# Editing a nanobody against a Paracoccaceae ATP-binding protein

Target, an ATP-binding protein from Paracoccaceae (possibly a single domain of it): MRDSFSVTFLASETEARERVCAVAQRLRRAGIATERAGEIELTLAEAVNNVVEHAYAGAAPGPVRLCCDLDGRRLGVRICDLGLALPEGRPPRGKAADLSCPRADLPEGGFGWFLIRAFASSVRYDRCRGRNVLALRFDL

Starting nanobody: EVQLVESGGGQVETGGSLRLSCQASGSLDDLFAVAWFRQRPGKEREFVATIIIDSDLITYGSSVKGRFTISRDNAKSTVYLQMNSLKPEDTAVYYCYAMQNFSDSWGQGTQVTVSS

Predicted structure:
């Protein structure tokens, strides 16, 4: 069964957390295994955190749209914002980290992209009419 | 899906002012955010200003902050861009953009030309 849903929110820490949590809950209600929903939740949290910290850096928080398209085999997620382009026009490769270390020792930014690439089956970034669109795909 | 119609573009001398209007086909309260973008000659489309409808939170691009002001009039379903202290580098096609949950809407654009 196909399910498409979308949320729009302000790129603030509080709103980002609430919306990502709500998406994860919706995945679990759709029958996605708890562990997989948690991996996706963590991945989306890192992706949206990049918007909070980077796209609108030095300005008031701006709008974000998160669109999800769920079918029985895949989840597609598109995250759209109006802010600054990613450095070098593409997502960083990321830096692996020892997940057993305290969070304070994890590398900023680089570890987030490593997580995104580790849990998503594909990562695409497009700059379209001055907007950023990050497209993630998850095999379920 | 909302329709957006821009107006108010034209030619103006350096240092002049223009006010752009973006009229939406329905209530602004049905939108999450309205923004202005522009496309300067030879450049990609770039962010200028945005307003979050339910909170009136406003964000400006660095190149226009202090010179441009975004505002709205709900009764007229209209968002404005007041452009002051215009420079030749502000010459561009200006686009109105609306963000909703499942759709983006763009206006057709209005030309602003700033002569020296």
């Amino acid at each position: 069964m196909r399910d498409s849903f979308s949320v729009t929110f302000l790129a603030s820490e509080t709103e980002a957390r609430e919306r990502v949590c709500a998406v994860a809950q919706r995945l679990r209600r759709a029958g996605i295994a708890t562990e997989r929903a948690g991996e996706i939740e963590l991945t989306l949290a890192e992706a949206v955190n990049n918007v909070v910290e980077h796209a609108y850096a030095g300005a008031a928080p701006g709008p974000v749209r998160l669109c999800c398209d769920l079918d029985g085999r895949r989840l597609g997620v598109r995250i759209c914002d109006l802010g600054l382009a990613l450095p070098e026009g593409r997502p960083p490769r990321g830096k692996a980290a020892d997940l057993s270390c305290p969070r304070a020792d994890l590398p900023e930014g680089g570890f987030g992209w490593f997580l995104i690439r580790a849990f998503a089956s594909s990562v695409r970034y497009d700059r379209c009419r001055g907007r950023n669109v990050l497209a993630l795909r998850f095999d379920l | 899906e909302v329709q957006l119609v821009e107006s108010g573009g034209g030619q103006v001398e350096t240092g002049g002012s223009l006010r752009l209007s973006c009229q939406a086909s329905g209530s602004l309260d049905d939108l999450f955010a309205v923004a202005w973008f522009r496309q300067r000659p030879g450049k990609e489309r770039e962010f200028v200003a945005t307003i979050i409808i339910d909170s009136d939170l406003i964000t400006y691009g660095s190149s226009v902050k202090g010179r441009f002001t975004i505002s709205r009039d709900n009764a007229k379903s209209t968002v404005y861009l007041q452009m002051n202290s215009l420079k030749p580098e502000d010459t561009a096609v200006y686009y109105c953009y609306a963000m909703q949950n499942f759709s983006d809407s763009w206006g057709q654009g209005t030309q602003v030309t700033v002569s020296s």

All structures and binding outcomes here were predicted from computed models, not measured. Numbering is sequential along each chain, rather than by an antibody scheme.

The site spanned several target strands and loops, with a hydrophobic surface formed by F9, L10, P63 and L82 and a basic region formed by R65, R129 and R131. The nanobody's CDR1 and CDR2 gathered around target P63, while CDR3 hydrogen-bonded to the strands. Framework residues F37, R45 and W106 met the target's R129–R131 stretch.

## 1. I52L/Y97L

The calculation strongly disfavored I52L/Y97L relative to the start. Binder I52 had rested against target L10 and P63, and binder Y97 against target L82 and R131. The variant could not be placed reliably, and the effects of reshaping one side chain and removing the other's ring could not be separated.

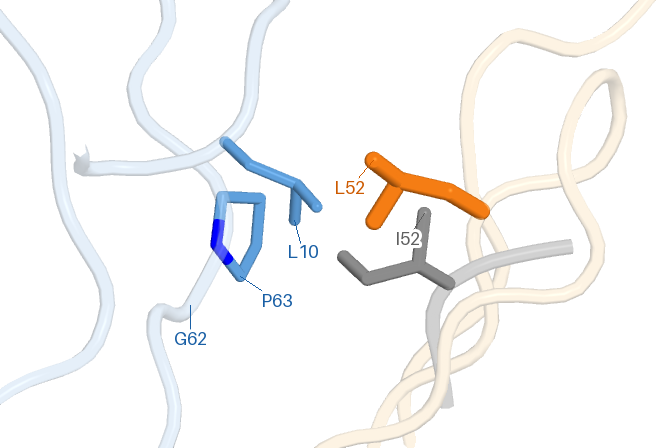
I52L near target L10, G62 and P63, with the old side chain gray, the new one orange and target residues blue. Here and below, any dashes link polar atoms that lie close in one sampled model; the discussion ignores those that don't recur across predictions.

## 2. A33Y

A33Y was far less likely to bind, by the model. The alanine's methyl group in CDR1 had touched target P63, and with tyrosine no dependable complex emerged. There was probably too little room for a ring.

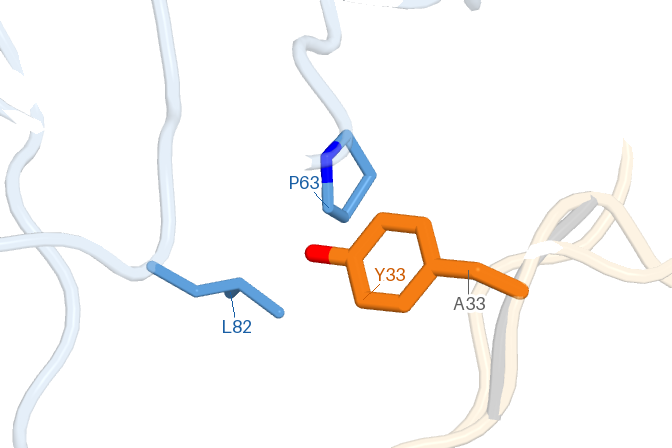
A33Y laid onto the earlier pose, beside target P63 and L82.

## 3. F32Q/Y97R

F32Q/Y97R was heavily disfavored by the calculation, and its orientation was uncertain. Binder F32 had covered target T8, F9 and P63, a largely nonpolar surface that glutamine would suit poorly. Arginine at binder 97 would also bring a like charge toward target R131, so either edit could have been responsible.

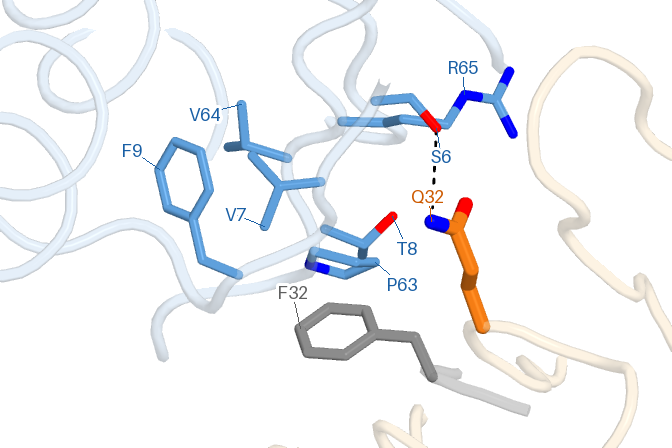
F32Q with target T8, F9, P63 and their neighbors.

## 4. F102T

With F102T, the model made binding much less likely. The CDR3 phenylalanine had lain against target F5 and S6, whereas the variant had no convincing placement. Threonine was presumably too short and polar to cover that piece of strand.

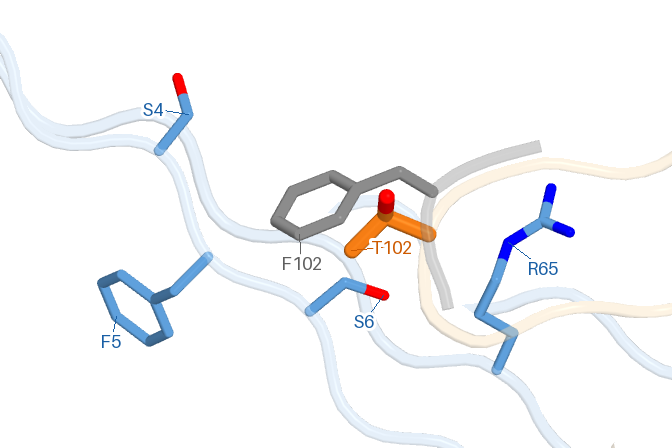
F102T superposed on the earlier pose, with target S4, F5, S6 and R65.

## 5. F32L/I58V/F102M

The calculation disfavored F32L/I58V/F102M by a wide margin and left its contacts unresolved. Binder I58 had only grazed target A60, so suspicion fell on the two lost rings, which had met target T8, F9 and P63, and F5 and S6, respectively. Hydrophobicity alone may not have replaced their flat faces, though neither substitution was tested separately.

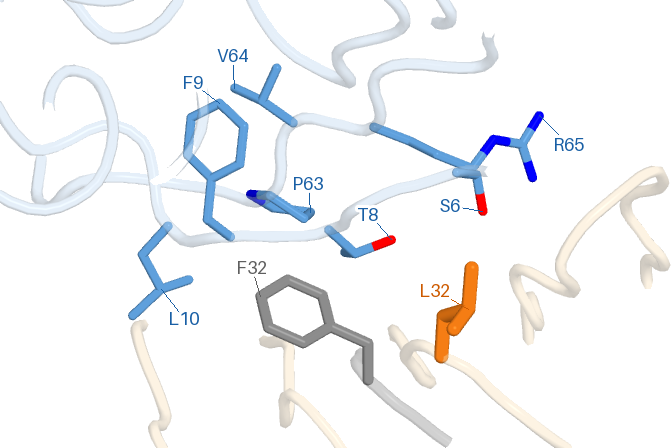
F32L among target residues including T8, F9, L10 and P63.

## 6. I52V/I58P/Q100F

I52V/I58P/Q100F was more likely to bind, by the model, and replaced the start as the current lead. The edited positions kept their roles: valine still met target L10 and P63, proline remained at the fringe of target A60, and phenylalanine retained the backbone hydrogen bond to target R65.

Elsewhere, binder T50 gained contact with target P63, while binder M99 lost target T8. The smaller valine may have let CDR2 settle closer, but no single edit could be credited.

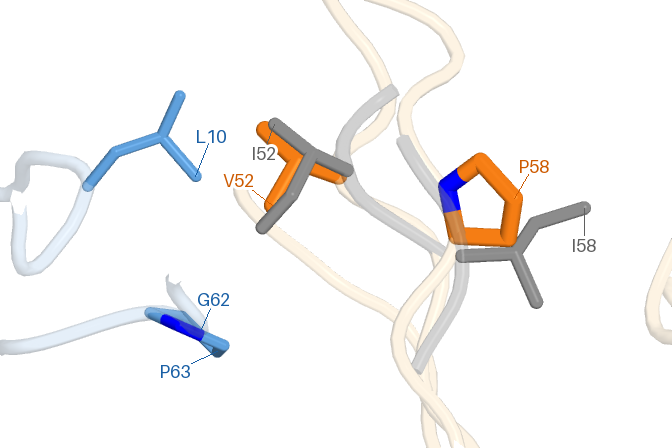
I52V and I58P with target L10, G62 and P63.

## 7. P58F/F100Q/D104W

Against the current lead, P58F/F100Q/D104W was strongly disfavored by the calculation. It replaced two newly adopted residues and removed the binder D104 carboxylate that had paired with target R131. Losing that salt bridge was a plausible cause, but there was no trustworthy structure to inspect.

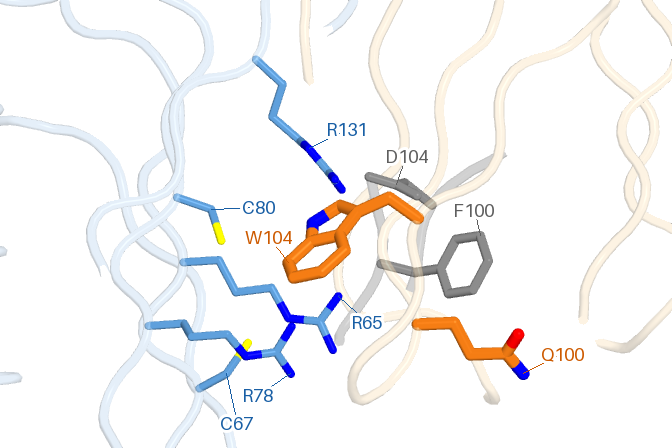
D104W and F100Q with target R65, C67, R131 and nearby residues.

## 8. D104L

D104L alone made binding far less likely, by the model, and gave no settled arrangement. Leucine roughly resembles aspartate in shape but cannot form its salt bridge with target R131, suggesting that the charge mattered.

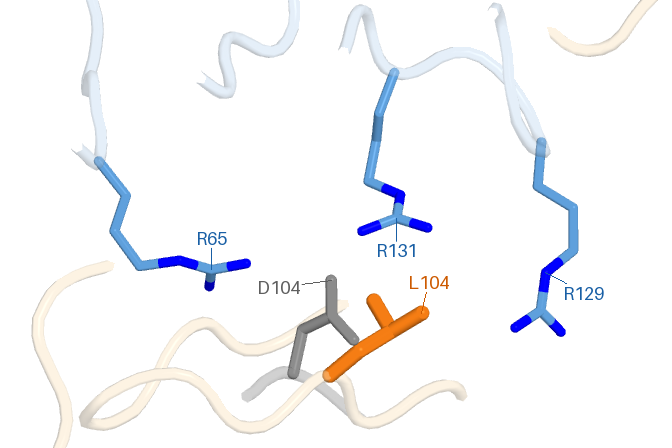
D104L placed on the earlier pose, near target R65, R129 and R131.

## 9. F100W/S103E/D104Y

The calculation sharply disfavored F100W/S103E/D104Y. In the current lead, the binder backbone at 100 and 103 had bonded to target R65, and binder D104 had paired with target R131. The variant's contacts were uncertain, but an acid one position earlier apparently did not compensate in this combination.

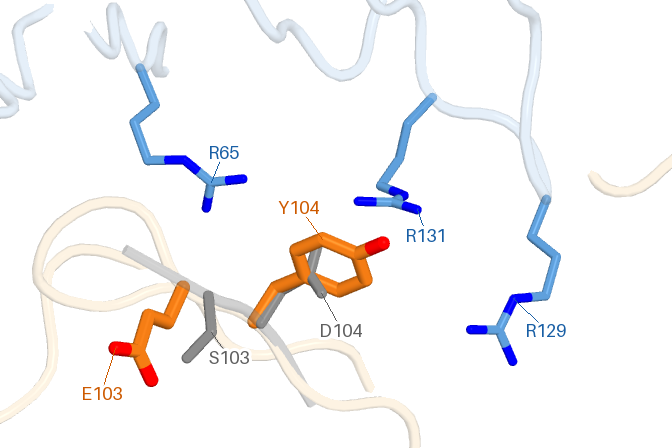
D104Y and S103E overlaid on the earlier pose, with target R65, R129 and R131.

## 10. Y97F

Y97F left the nanobody much less likely to bind, by the model, with no reliable docking. The tyrosine had leaned on target L82 and R131, and phenylalanine lacks only its hydroxyl. Those contacts did not explain so large an effect.

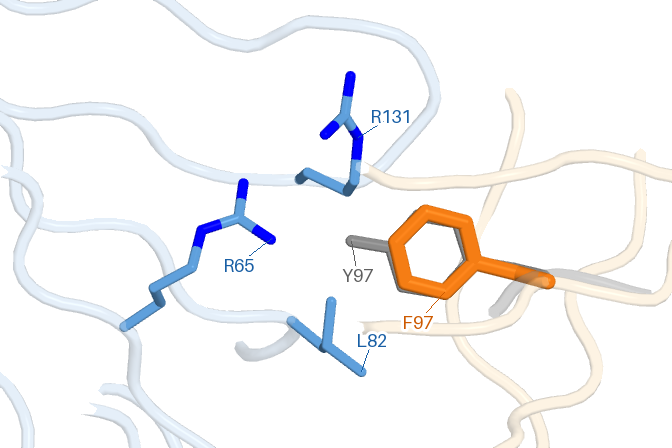
Y97F beside target R65, L82 and R131.

## 11. N101P

N101P was favored by the calculation and joined the current lead. The asparagine had bonded to target S6 through its backbone, and proline kept that bond, presumably through its carbonyl. Its restricted backbone may have helped hold CDR3 in the bound shape.

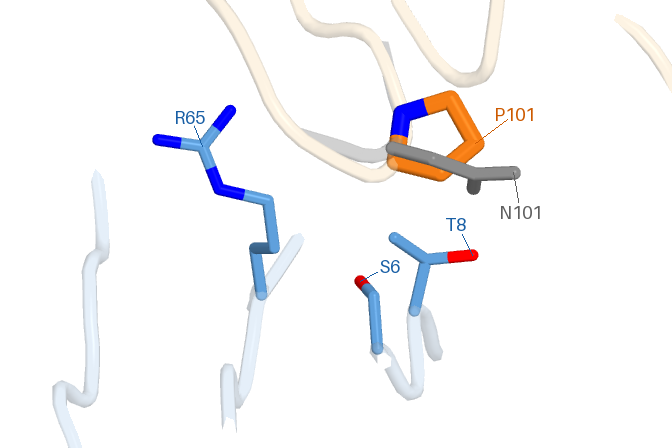
N101P with target S6, T8 and R65.

## 12. F32P/A33W/D104T

By the model, F32P/A33W/D104T was far less likely to bind. No clear complex formed, and each edit offered a possible reason. Proline removed the ring covering target T8, F9 and P63, tryptophan probably crowded P63, and threonine gave up salt bridges to target R65 and R131.

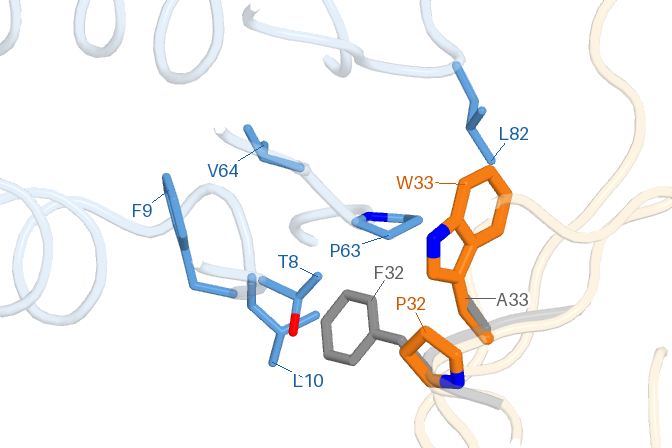
F32P and A33W set onto the earlier pose, with target residues including T8, F9, P63 and L82.

## 13. T59A

The calculation heavily disfavored T59A. This CDR2 threonine had hydrogen-bonded to the backbone of target A60 and P61 while nestling against A60 and G62. The variant's position was undetermined, plausibly because alanine has no hydroxyl to fasten that loop.

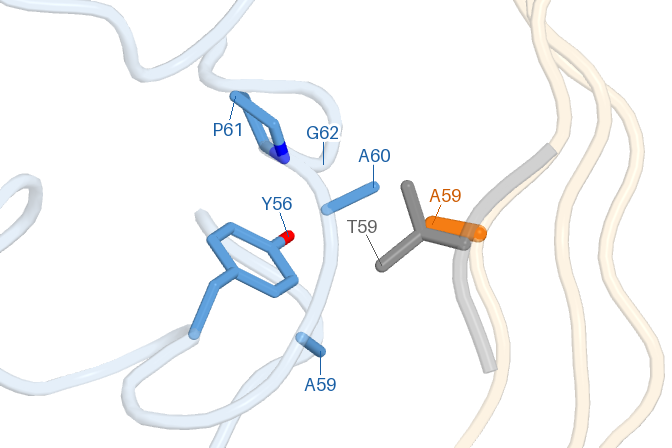
T59A beside target Y56 and the A59–G62 loop.

## 14. V52I/F102I

V52I/F102I was much less likely to bind, by the model. Binder I52 kept valine's contacts with target L10 and P63. Binder I102, however, only brushed target S6 and R65, where phenylalanine had covered S4, F5 and S6.

Binder A33 and T50 also lost target P63, and binder M99 lost target L82, although binder P101 gained a backbone hydrogen bond to target T8. The missing ring fitted the F102T result, but restoring isoleucine at 52 may have contributed.

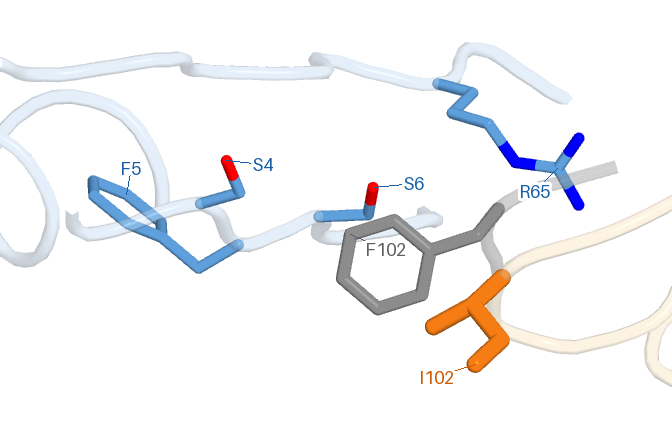
F102I with target S4, F5, S6 and R65.

## 15. V34M/S55V

The calculation favored V34M/S55V, and both edits were carried forward. Binder position 34 had no persistent target contact before or after, and position 55 stayed at the edge of target L10. Binder L57 regained a contact with L10 that it had made at the start. Either edit may therefore have acted indirectly, by adjusting how the loops sat.

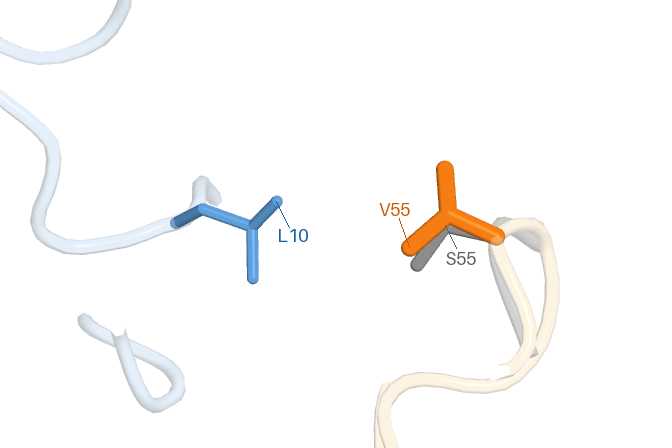
S55V near target L10.

## 16. S103D

S103D was about as likely to bind as the current lead, by the model, and was not kept. Both residues bonded to target R65 through the backbone, and the added negative charge brought no new salt bridge.

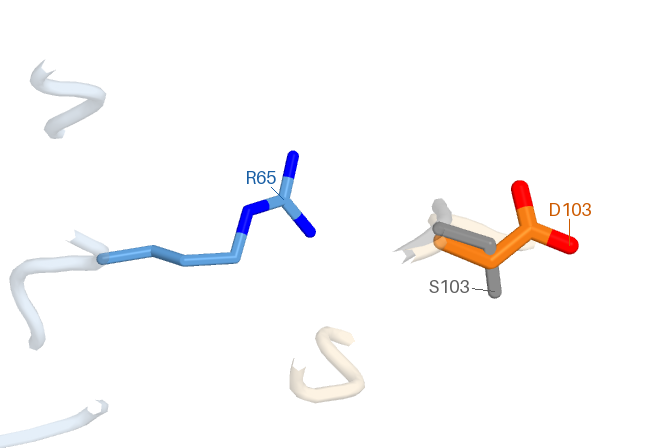
S103D beside target R65.

## 17. T50H/S103T

T50H/S103T was strongly disfavored by the calculation. Histidine maintained the contact with target P63, and threonine the backbone bond to target R65, but framework F47 of the binder lost target L82. The bulkier histidine might have disturbed nearby packing, or the branched threonine might have strained CDR3.

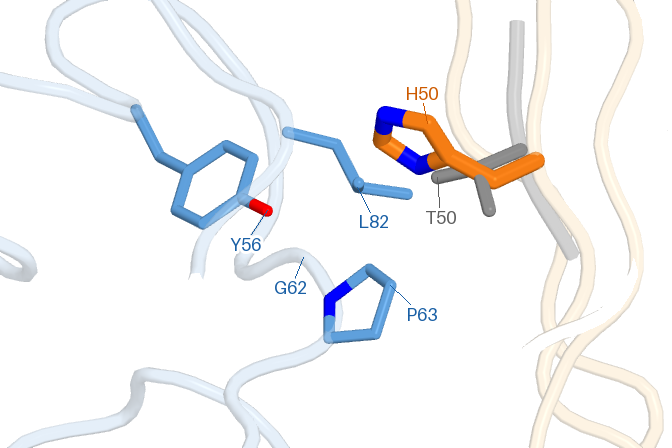
T50H with target Y56, G62, P63 and L82.

## 18. F32L/V55W/M99Q

For F32L/V55W/M99Q, the model made binding far less likely and found no credible fit. The edits removed the CDR1 ring again, added bulk near target L10, and put a polar amide where methionine had met target P63, R65 and L82. Any of these could have contributed.

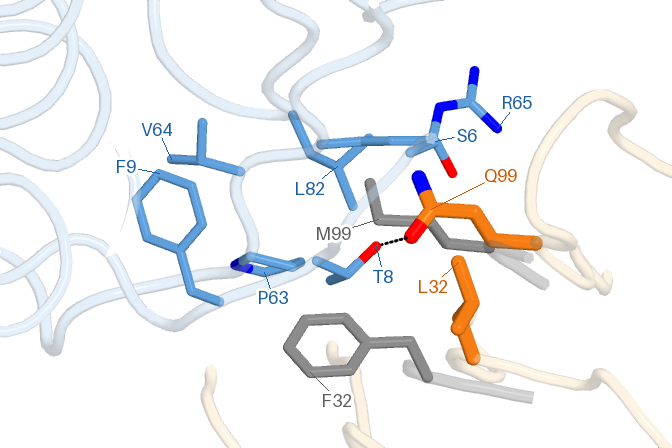
F32L and M99Q with target residues including T8, F9, P63, R65 and L82.

## The final design and what the target wants

The best design was variant 15, carrying V34M/I52V/S55V/I58P/Q100F/N101P. By the model, it was far more likely to bind than the start, and its interface was predicted with confidence.

Final sequence: EVQLVESGGGQVETGGSLRLSCQASGSLDDLFAMAWFRQRPGKEREFVATIVIDVDLPTYGSSVKGRFTISRDNAKSTVYLQMNSLKPEDTAVYYCYAMFPFSDSWGQGTQVTVSS

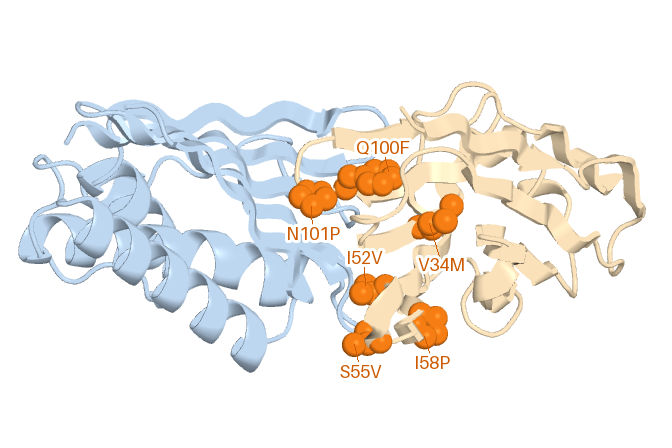
The final complex, with the target pale blue, the binder pale orange and side chains that differ from the start as orange spheres.

The predictions favored a close, largely nonpolar fit around target P63, with the binder supplying an aromatic ring at 32, a small residue at 33 and compact side chains at 50 and 52. Binder L57 covered target L10, while binder F37, F47, Y97 and M99 surrounded target L82. Single edits gave the clearest support for the binder's alanine at 33, hydrogen-bonding threonine at 59, tyrosine at 97, phenylalanine at 102 and aspartate at 104, the last facing target R65 and R131. The evidence for 32, 50, 52 and 99 came only from combined edits.

Predicted gains preserved these anchors and mostly altered peripheral positions or those that bonded through the backbone, with proline at 101 the only gain isolated to one edit. The predictions argued against adding bulk at binder 33, removing the hydroxyl at 59 or 97, giving up the ring at 102, or neutralizing the charge at 104.